# Fitting a nanobody to a bacterial GAF domain

The nanobody in this tutorial covers a largely helical surface of a bacterial GAF domain-containing protein. Hydrophobic side chains lie among acidic and basic ones there, with strand and loop residues along the edge. None of these binders has been made or tested, and every structure and binding effect is a prediction.

Target sequence: MKKTEALKQMNRQLESLIAGEKNTIANLSNAAALLAHQLPDVSWAGFYLYDRQADHLVLGPFQGKPACIRIPNGKGVCGAAFAKKETLIVGDVHTFKGHIACDADSNAEIVIPLEKDGIYFGVLDIDSTTHHRFDQVDQLYLEDFVRILIENIDVLSVIEVY

Starting nanobody: QVQLQESGGGLVQAGGSLRLSCAASGTNLKNHPNGWYRQAPGKEREFVAAINWRGTKVYADSVKGRFTISRDNAKNTVYLQMNSLKPEDTAVYYCAVDDYSPGDDDEPEYWGQGTQVTVSS

The predicted pose of the binder on its target:
């Protein structure tokens, strides 16, 4: 199966999985599980949600090894992606200026900001132990994964918790 | 009902340029991954270029640096600018969109009828 077909199929599975469900924690939890089980060479997949009072990203639902609980805005790959409001693909995290090593085995990372109606409320973070695991094909379809996911998220409920 | 209408194909000499257009109805191209595929005689259909809702663009290695995908959201139209054309680019070019909806049993991929591009040496 071509990489693009696998990514499209995962996105169709996500849409079906979250259809009609409005509970944000459930949807983020199932989304993280889907990423970890359907994508090859993924060691960690999950979300960080923005705490506006502390100006930190805080660990949300995920699959993988225990991770950093809080990442300052602008720091590490996750903080940089959130601050820049753009997806970052890092082929080797050890060459990334300002990298915060939450998992010493992680080598590649893609981080996608979560945004709905102009409100940035977190990031999707995916790591691999394989260098250069993520490319623009992954980005194209993972950004669509995020679009599907956030259509079923009540951003106000997320903001009120953090 | 999703409909895709390609235009802009034709005959061009090697080194020339063409711009393909794909006008969509029944779907909003800004919201879904969409792009271009091509099929040469006797070959399987192959990926050429795609664009998503954030404007992320991906190209097949064989066209990188020569082809540019773009989208006009007001016209609900996706374009493929093809420069430095080679005889190997001769194919029927298809527009496609991957449109999913909750509870929709229809096939999520939609295709245009295709437009012929012929590059003469």
């Amino acid at each position: 199966m071509k990489k693009t077909e696998a990514l499209k199929q995962m996105n169709r599975q996500l849409e079906s999985l979250i259809a009609g469900e409005k509970n944000t924690i459930a949807n983020l939890s199932n989304a993280a599980a889907l990423l970890a089980h359907q994508l090859p060479d993924v060691s960690w997949a999950g979300f960080y949600l923005y705490d506006r009072q502390a100006d930190h990203l805080v660990l949300g639902p995920f699959q993988g090894k225990p991770a950093c609980i809080r990442i300052p805005n602008g720091k590490g790959v996750c903080g940089a992606a959130f601050a820049k409001k753009e997806t970052l693909i890092v082929g080797d995290v050890h060459t990334f200026k300002g990298h915060i090593a939450c998992d010493a085995d992680s080598n590649a990372e893609i981080v996608i900001p979560l945004e709905k109606d102009g409100i940035y409320f977190g990031v999707l973070d995916i790591d691999s132990t394989t260098h250069h695991r993520f490319d623009q094909v992954d980005q194209l379809y993972l950004e669509d994964f995020v679009r599907i996911l956030i259509e079923n998220i009540d951003v106000l409920s997320v903001i009120e918790v953090y | 009902q999703v409909q895709l209408q390609e235009s802009g194909g034709g005959l061009v000499q090697a080194g020339g340029s063409l711009r393909l257009s794909c006008a969509a109805s029944g779907t909003n191209l800004k919201n879904h991954p969409n792009g271009w595929y091509r099929q040469a005689p006797g070959k399987e259909r192959e990926f050429v270029a795609a664009i998503n809702w954030r404007g992320t663009k991906v190209y097949a290695d064989s066209v990188k640096g020569r082809f540019t995908i773009s989208r006009d959201n007001a016209k609900n139209t996706v374009y493929l600018q093809m420069n430095s054309l080679k005889p190997e680019d001769t194919a029927v070019y298809y527009c496609a969109v991957d449109d999913y909806s909750p509870g929709d049993d229809d096939e999520p991929e939609y295709w245009g009828q295709g437009t012929q591009v012929t590059v003469s040496s």

Residues are numbered sequentially along each chain, not by an antibody scheme. At the start, the binder's CDR1 loop lies against target L140, Y141, D144 and R147. CDR2 covers the stretch from Q136 to R147, and CDR3 reaches K8, N11, R12, D144 and I148. Each trial edits the template, meaning the best design so far, and is compared with it.

## CDR2 against L140 and E143

Trial 1. What verdict would you give N52R, in CDR2, for binding the target?

Result: Strongly unfavourable; predicted binding falls sharply, and the template stays. Binder N52 rests on target L140 and hydrogen-bonds to both its backbone and E143. The arginine variant has no reliable modelled pose. Its charge might seem to suit E143, but such a long side chain probably cannot fit where the compact amide sits.

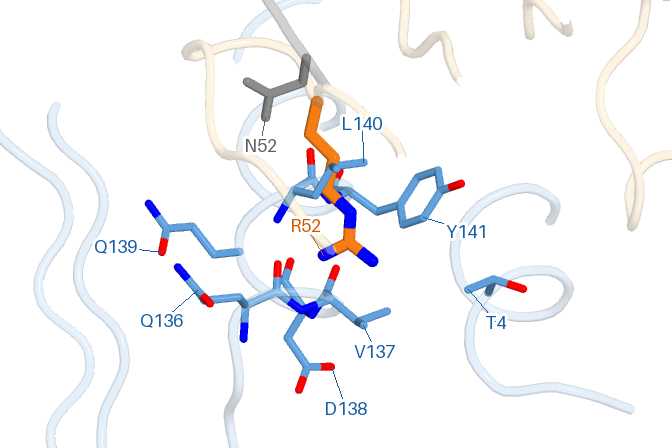
N52R laid onto the earlier pose near target Q139, L140 and Y141, with the old side chain gray, the new one orange and target residues blue. Only one of the repeated predictions is pictured each time, with dashes for its possible hydrogen bonds; the discussion ignores those that don't recur across predictions.

Trial 2. How should the R54Y variant, also in CDR2, rank against the template?

Result: Below it in predicted binding, so the edit is dropped. Binder R54 lies against target E143 and donates a hydrogen bond to the backbone of P113. Tyrosine keeps only the E143 contact. A rigid, uncharged ring may be a poor match for this acidic edge.

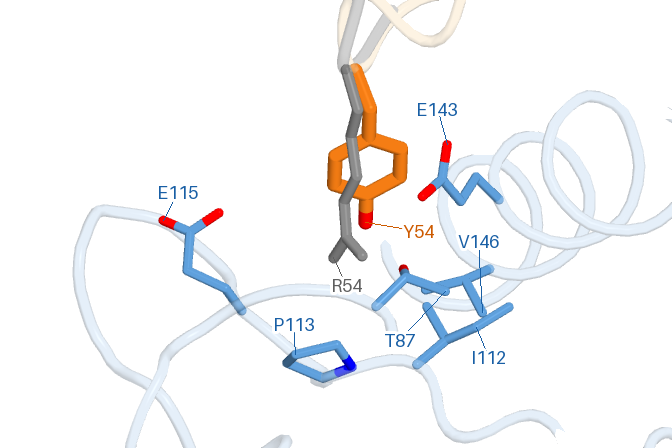
R54Y beside target P113, E115 and E143.

## CDR1 and CDR3 across the helices

Trial 3. Should the variant with P33V in CDR1 and D98E in CDR3 be considered a downgrade?

Result: No, it is a predicted upgrade and becomes the template. Binder V33 touches target L140, Y141 and D144, as proline did. D98 only rested against target K8, whereas E98, one carbon longer, adds salt bridges to K8 and R12. That reach is an appealing explanation, but neither edit is tried alone.

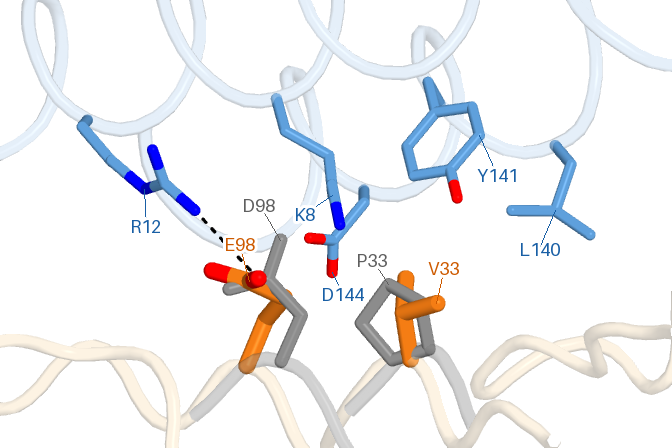
P33V and D98E with target K8, R12, L140, Y141 and D144.

Trial 4. Would V58T in CDR2, with Y100F and P102M in CDR3, make the binder better?

Result: Probably not; predicted binding looks much worse, and the template stands. Binder T58 keeps valine's contacts with target V137 and L140 but loses Q136. F100 still meets R12, E15 and I148 but leaves N11. P102 grazed E15, M102 finds no lasting partner, and binder R54 loses its bond to P113. Putting a hydroxyl against hydrophobic residues and removing one from polar surroundings could both be costly.

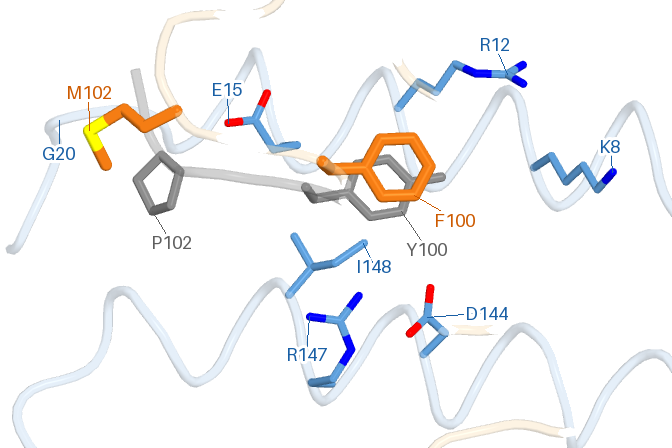
Y100F and P102M near target R12, E15 and I148.

## CDR1 and the patch around R147

Trial 5. Should N31L with H32R, both in CDR1, bind worse than the template?

Result: No, predicted binding is about the same, and the pair is not kept. Binder residue 31 hydrogen-bonds to target R147 through its backbone, which leucine can do as well as asparagine. H32 had no stable contact, and R32 brings a positive charge close to R147. Any repulsion appears to be small or offset.

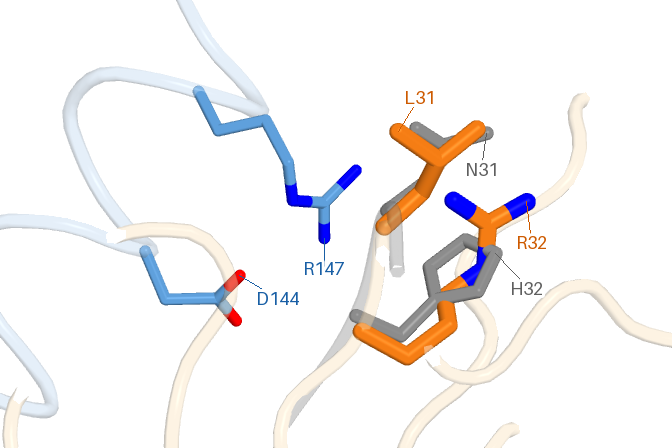
N31L and H32R beside target D144 and R147.

Trial 6. What is your verdict on N31I and H32Y in CDR1, together with I51V in CDR2?

Result: Favourable; predicted binding goes up, and this is the new template. Binder I31 keeps the backbone bond to target R147, and both I31 and Y32 now press against that arginine, whose carbon chain and flat end can accommodate nonpolar and aromatic partners. V51, like isoleucine, only brushes L140. Elsewhere, binder R54 swaps its backbone partner from P113 to K85, and E98 loses its bridge to K8. The new packing may drive the gain, though the edits are not separated.

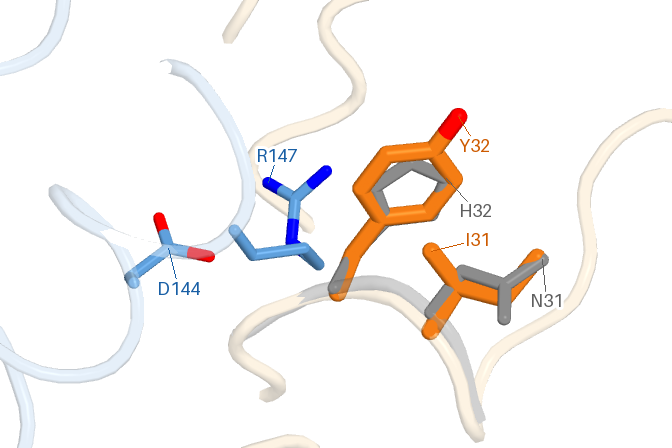
N31I and H32Y beside target D144 and R147.

Trial 7. Where should the N34S variant, in CDR1, rank against the template?

Result: Above it in predicted binding, so S34 is carried forward. Neither asparagine nor serine holds a contact with the target, so the contacts at this position leave the gain unexplained. The smaller residue might help the loop settle.

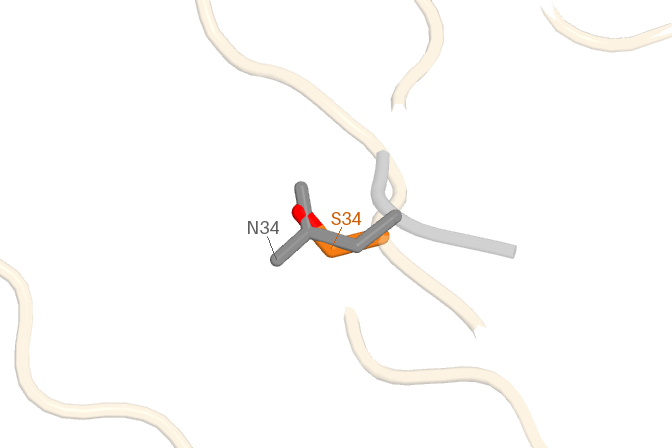
N34S, with no target residue close enough to be drawn.

Trial 8. Is it a downgrade to combine I31V in CDR1 with N52G and K57G in CDR2?

Result: Yes, a large predicted downgrade, and it is discarded. Binder V31 keeps the backbone bond to target R147, and residue 57 skims Q136 either way. G52, however, loses both of asparagine's hydrogen bonds and hardly reaches L140. Binder Y32 also comes off R147, while E98 trades R12 for K8 and Y141. Losing the N52 side chain is a plausible cause, though two glycines could also loosen the loop.

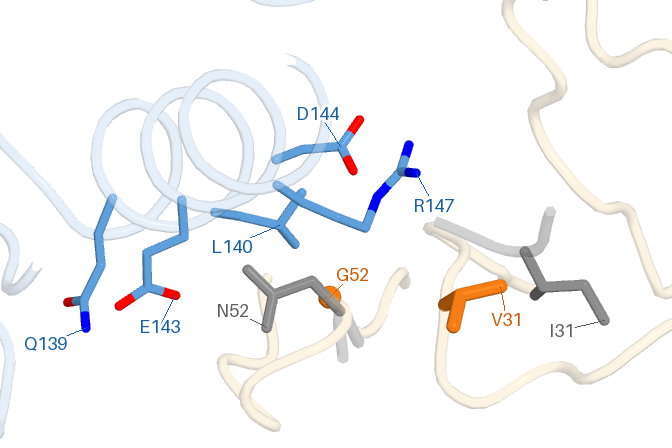
N52G and I31V near target L140, E143 and R147.

Trial 9. Would Y32H in CDR1, with G103S and E109Y in CDR3, improve the binder?

Result: Probably not; it is predicted to bind far worse, and the template holds. Binder Y32 by now lies across target D144, R147 and I148, whereas histidine scarcely meets R147. Residue 103 stays out of contact, and Y109 adds only a faint touch on K8 and R12. Binder E98 again shifts from R12 to K8 and Y141. The lost tyrosine packing is a likely contributor.

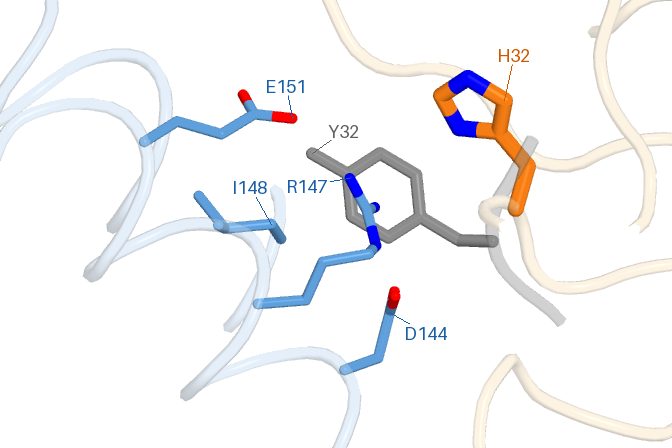
Y32H facing target D144, R147, I148 and E151.

Trial 10. Should Y32K, alone in CDR1, weaken binding relative to the template?

Result: Yes, it is expected to bind worse and is set aside. Lysine gives up the ring's contacts with target D144, R147 and I148 and puts a positive charge near R147. This single edit supports the idea that the tyrosine itself matters.

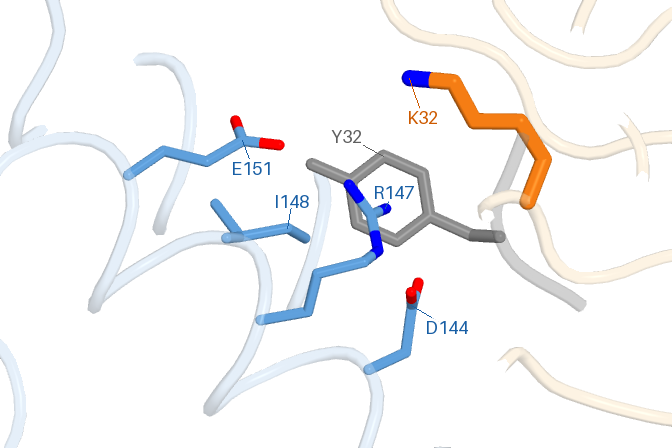
Y32K facing target D144, R147, I148 and E151.

## CDR2 along Q139 and E143

Trial 11. What verdict does R54N, in CDR2, deserve?

Result: Neutral; predicted binding is flat, and R54 stays. In this template the arginine simply lies against target E143. Asparagine keeps that contact and adds a hydrogen bond to it, while binder F47 picks up target T4. A positive charge therefore seems optional here, and extra contacts need not bring a gain.

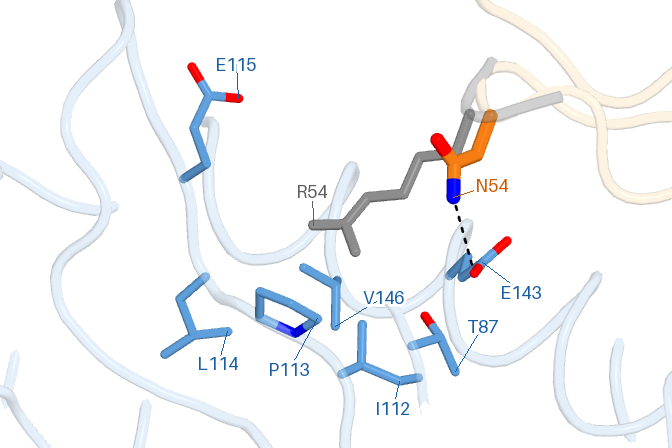
R54N near target P113, E115 and E143.

Trial 12. How should R54Q in CDR2, paired with S101N in CDR3, be ranked?

Result: Below the template in predicted binding, so neither edit is kept. Binder Q54 rests on target E143 without the hydrogen bond that asparagine made. Residue 101 has no persistent contact before or after, and E98 regains its bridge to K8. The contacts do not clearly explain the drop, which could come from either edit.

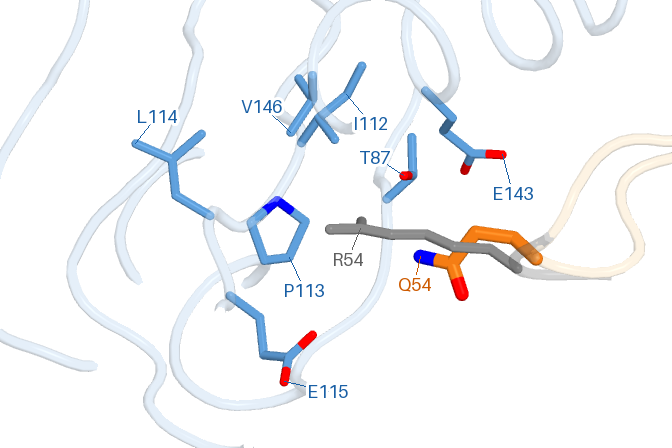
R54Q near target P113, E115 and E143.

Trial 13. Does T56S, in CDR2, count as a downgrade?

Result: No, it is predicted to be essentially a lateral move, and T56 remains. Serine preserves the hydrogen bonds to target Q139 and E143 and the packing against Q139, but loses L140. Binder P102 meanwhile meets target S16. The hydroxyl appears to matter more than threonine's methyl group.

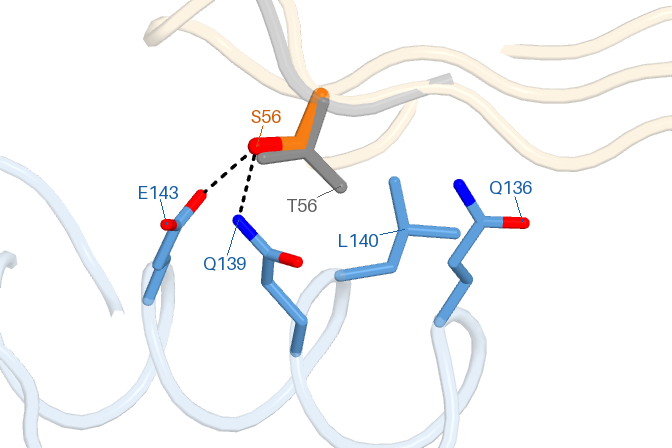
T56S among target Q136, Q139, L140 and E143.

## The rim and centre of the binding loops

Trial 14. Would D105E, in CDR3, make a better binder?

Result: Probably not; predicted binding looks unchanged, and the template is retained. Neither acid settles against the target, so the extra length seems to have nothing to reach.

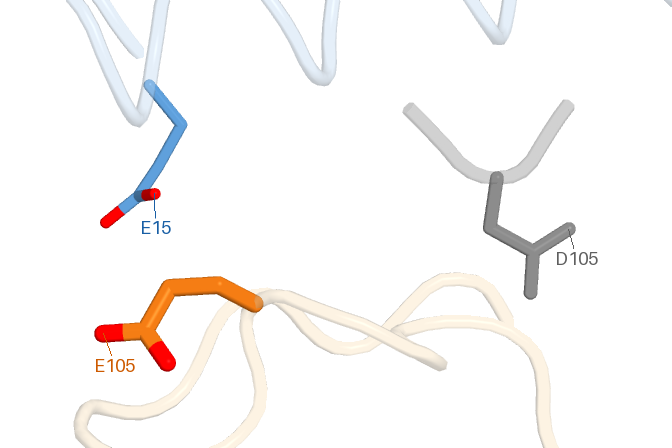
D105E near target E15, with the old binder laid onto the new pose.

Trial 15. Should the K30Y variant, in CDR1, bind worse than the template?

Result: Yes, worse by prediction, so K30 stays. The lysine forms a salt bridge with target E15. Tyrosine cannot pair charges and finds no replacement contact, which probably accounts for the loss.

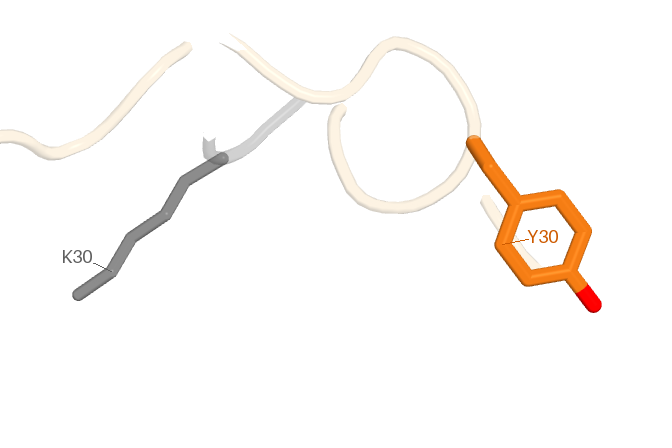
K30Y, with the old binder laid onto the new pose and no target residue close enough to be drawn.

Trial 16. How would you judge V51P and W53I in CDR2, along with D106N in CDR3?

Result: Strongly unfavourable; predicted binding drops steeply, and the edits are rejected. In the template, binder W53 hydrogen-bonds to the backbone of target E143 and leans on R147, V51 grazes L140, and D106 has no lasting contact. The variant cannot be docked with confidence. Isoleucine lacks tryptophan's broad ring and its NH donor, and proline may distort the backbone next to N52, but the blame cannot be divided.

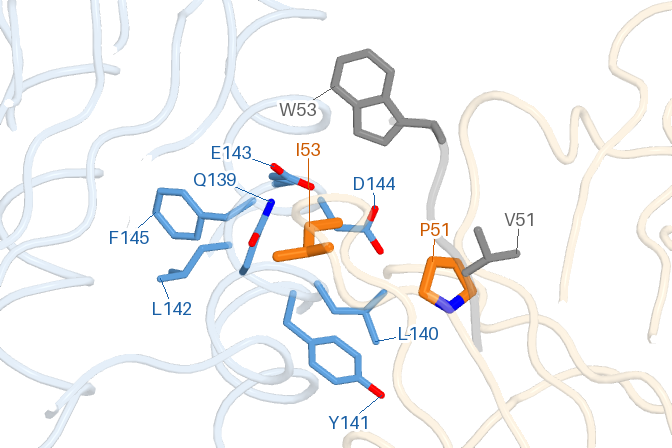
W53I and V51P laid onto the earlier pose near target L140, E143 and D144.

Trial 17. Where does the Y32R variant, in CDR1, rank against the template?

Result: Below it in predicted binding, so Y32 stays. Like lysine, arginine loses the packing on target D144, R147 and I148 and places like charges together at R147. Arginine seemed harmless in trial 5, alongside N31L, but there it replaced a histidine with no contacts to lose. Lost packing may thus matter more than repulsion.

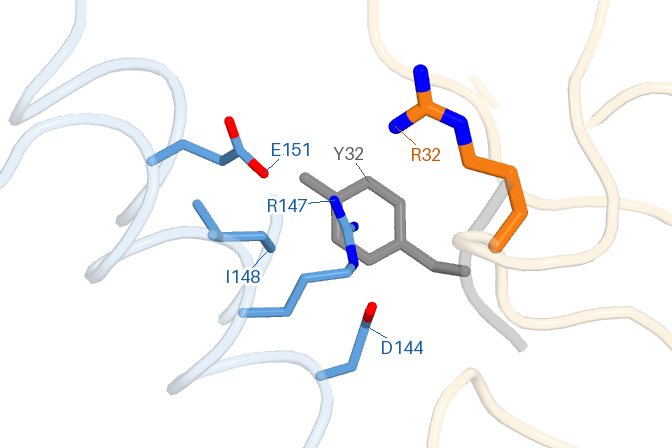
Y32R facing target D144, R147, I148 and E151.

## What this target wants

The best design overall comes from trial 7 and carries N31I, H32Y, P33V, N34S, I51V and D98E. It is predicted to bind far better than the starting nanobody, with a confidently modelled interface.

Final nanobody: QVQLQESGGGLVQAGGSLRLSCAASGTNLKIYVSGWYRQAPGKEREFVAAVNWRGTKVYADSVKGRFTISRDNAKNTVYLQMNSLKPEDTAVYYCAVEDYSPGDDDEPEYWGQGTQVTVSS

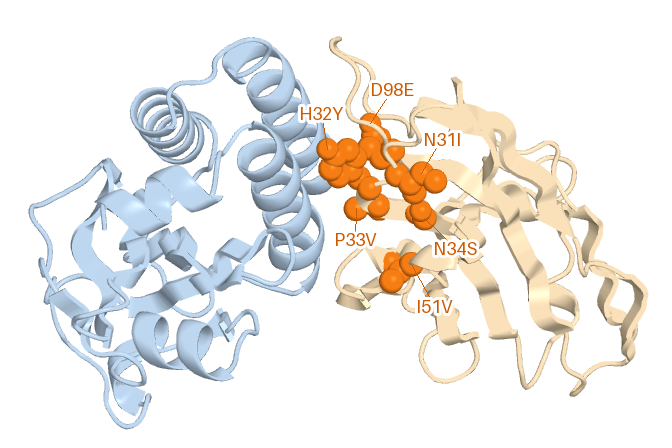
The final complex, with the target pale blue, the binder pale orange and side chains that differ from the start as orange spheres.

In CDR1, the predictions favor tyrosine at binder position 32, spread over target D144, R147 and I148, and lysine at 30 to pair with E15. Position 31 holds R147 through its backbone, and V33 covers L140 and Y141. Serine is preferred to asparagine at 34, for reasons that remain unclear.

In CDR2, they favor a compact hydrogen-bonding N52 against target L140 and E143, a small hydroxyl residue at 56 for Q139 and E143, and arginine or asparagine at 54. W53 and a hydrophobic V58 look worth keeping, as does Y100 in CDR3, though each was changed only alongside other edits. Glutamate at 98, also introduced with another edit, reaches target R12.

The predictions argue against replacing Y32 with a basic residue, putting tyrosine at 30 or 54, and forcing arginine into 52. Stripping the side chain from 52 or putting proline at 51 also looks risky, on the weaker evidence of combined edits.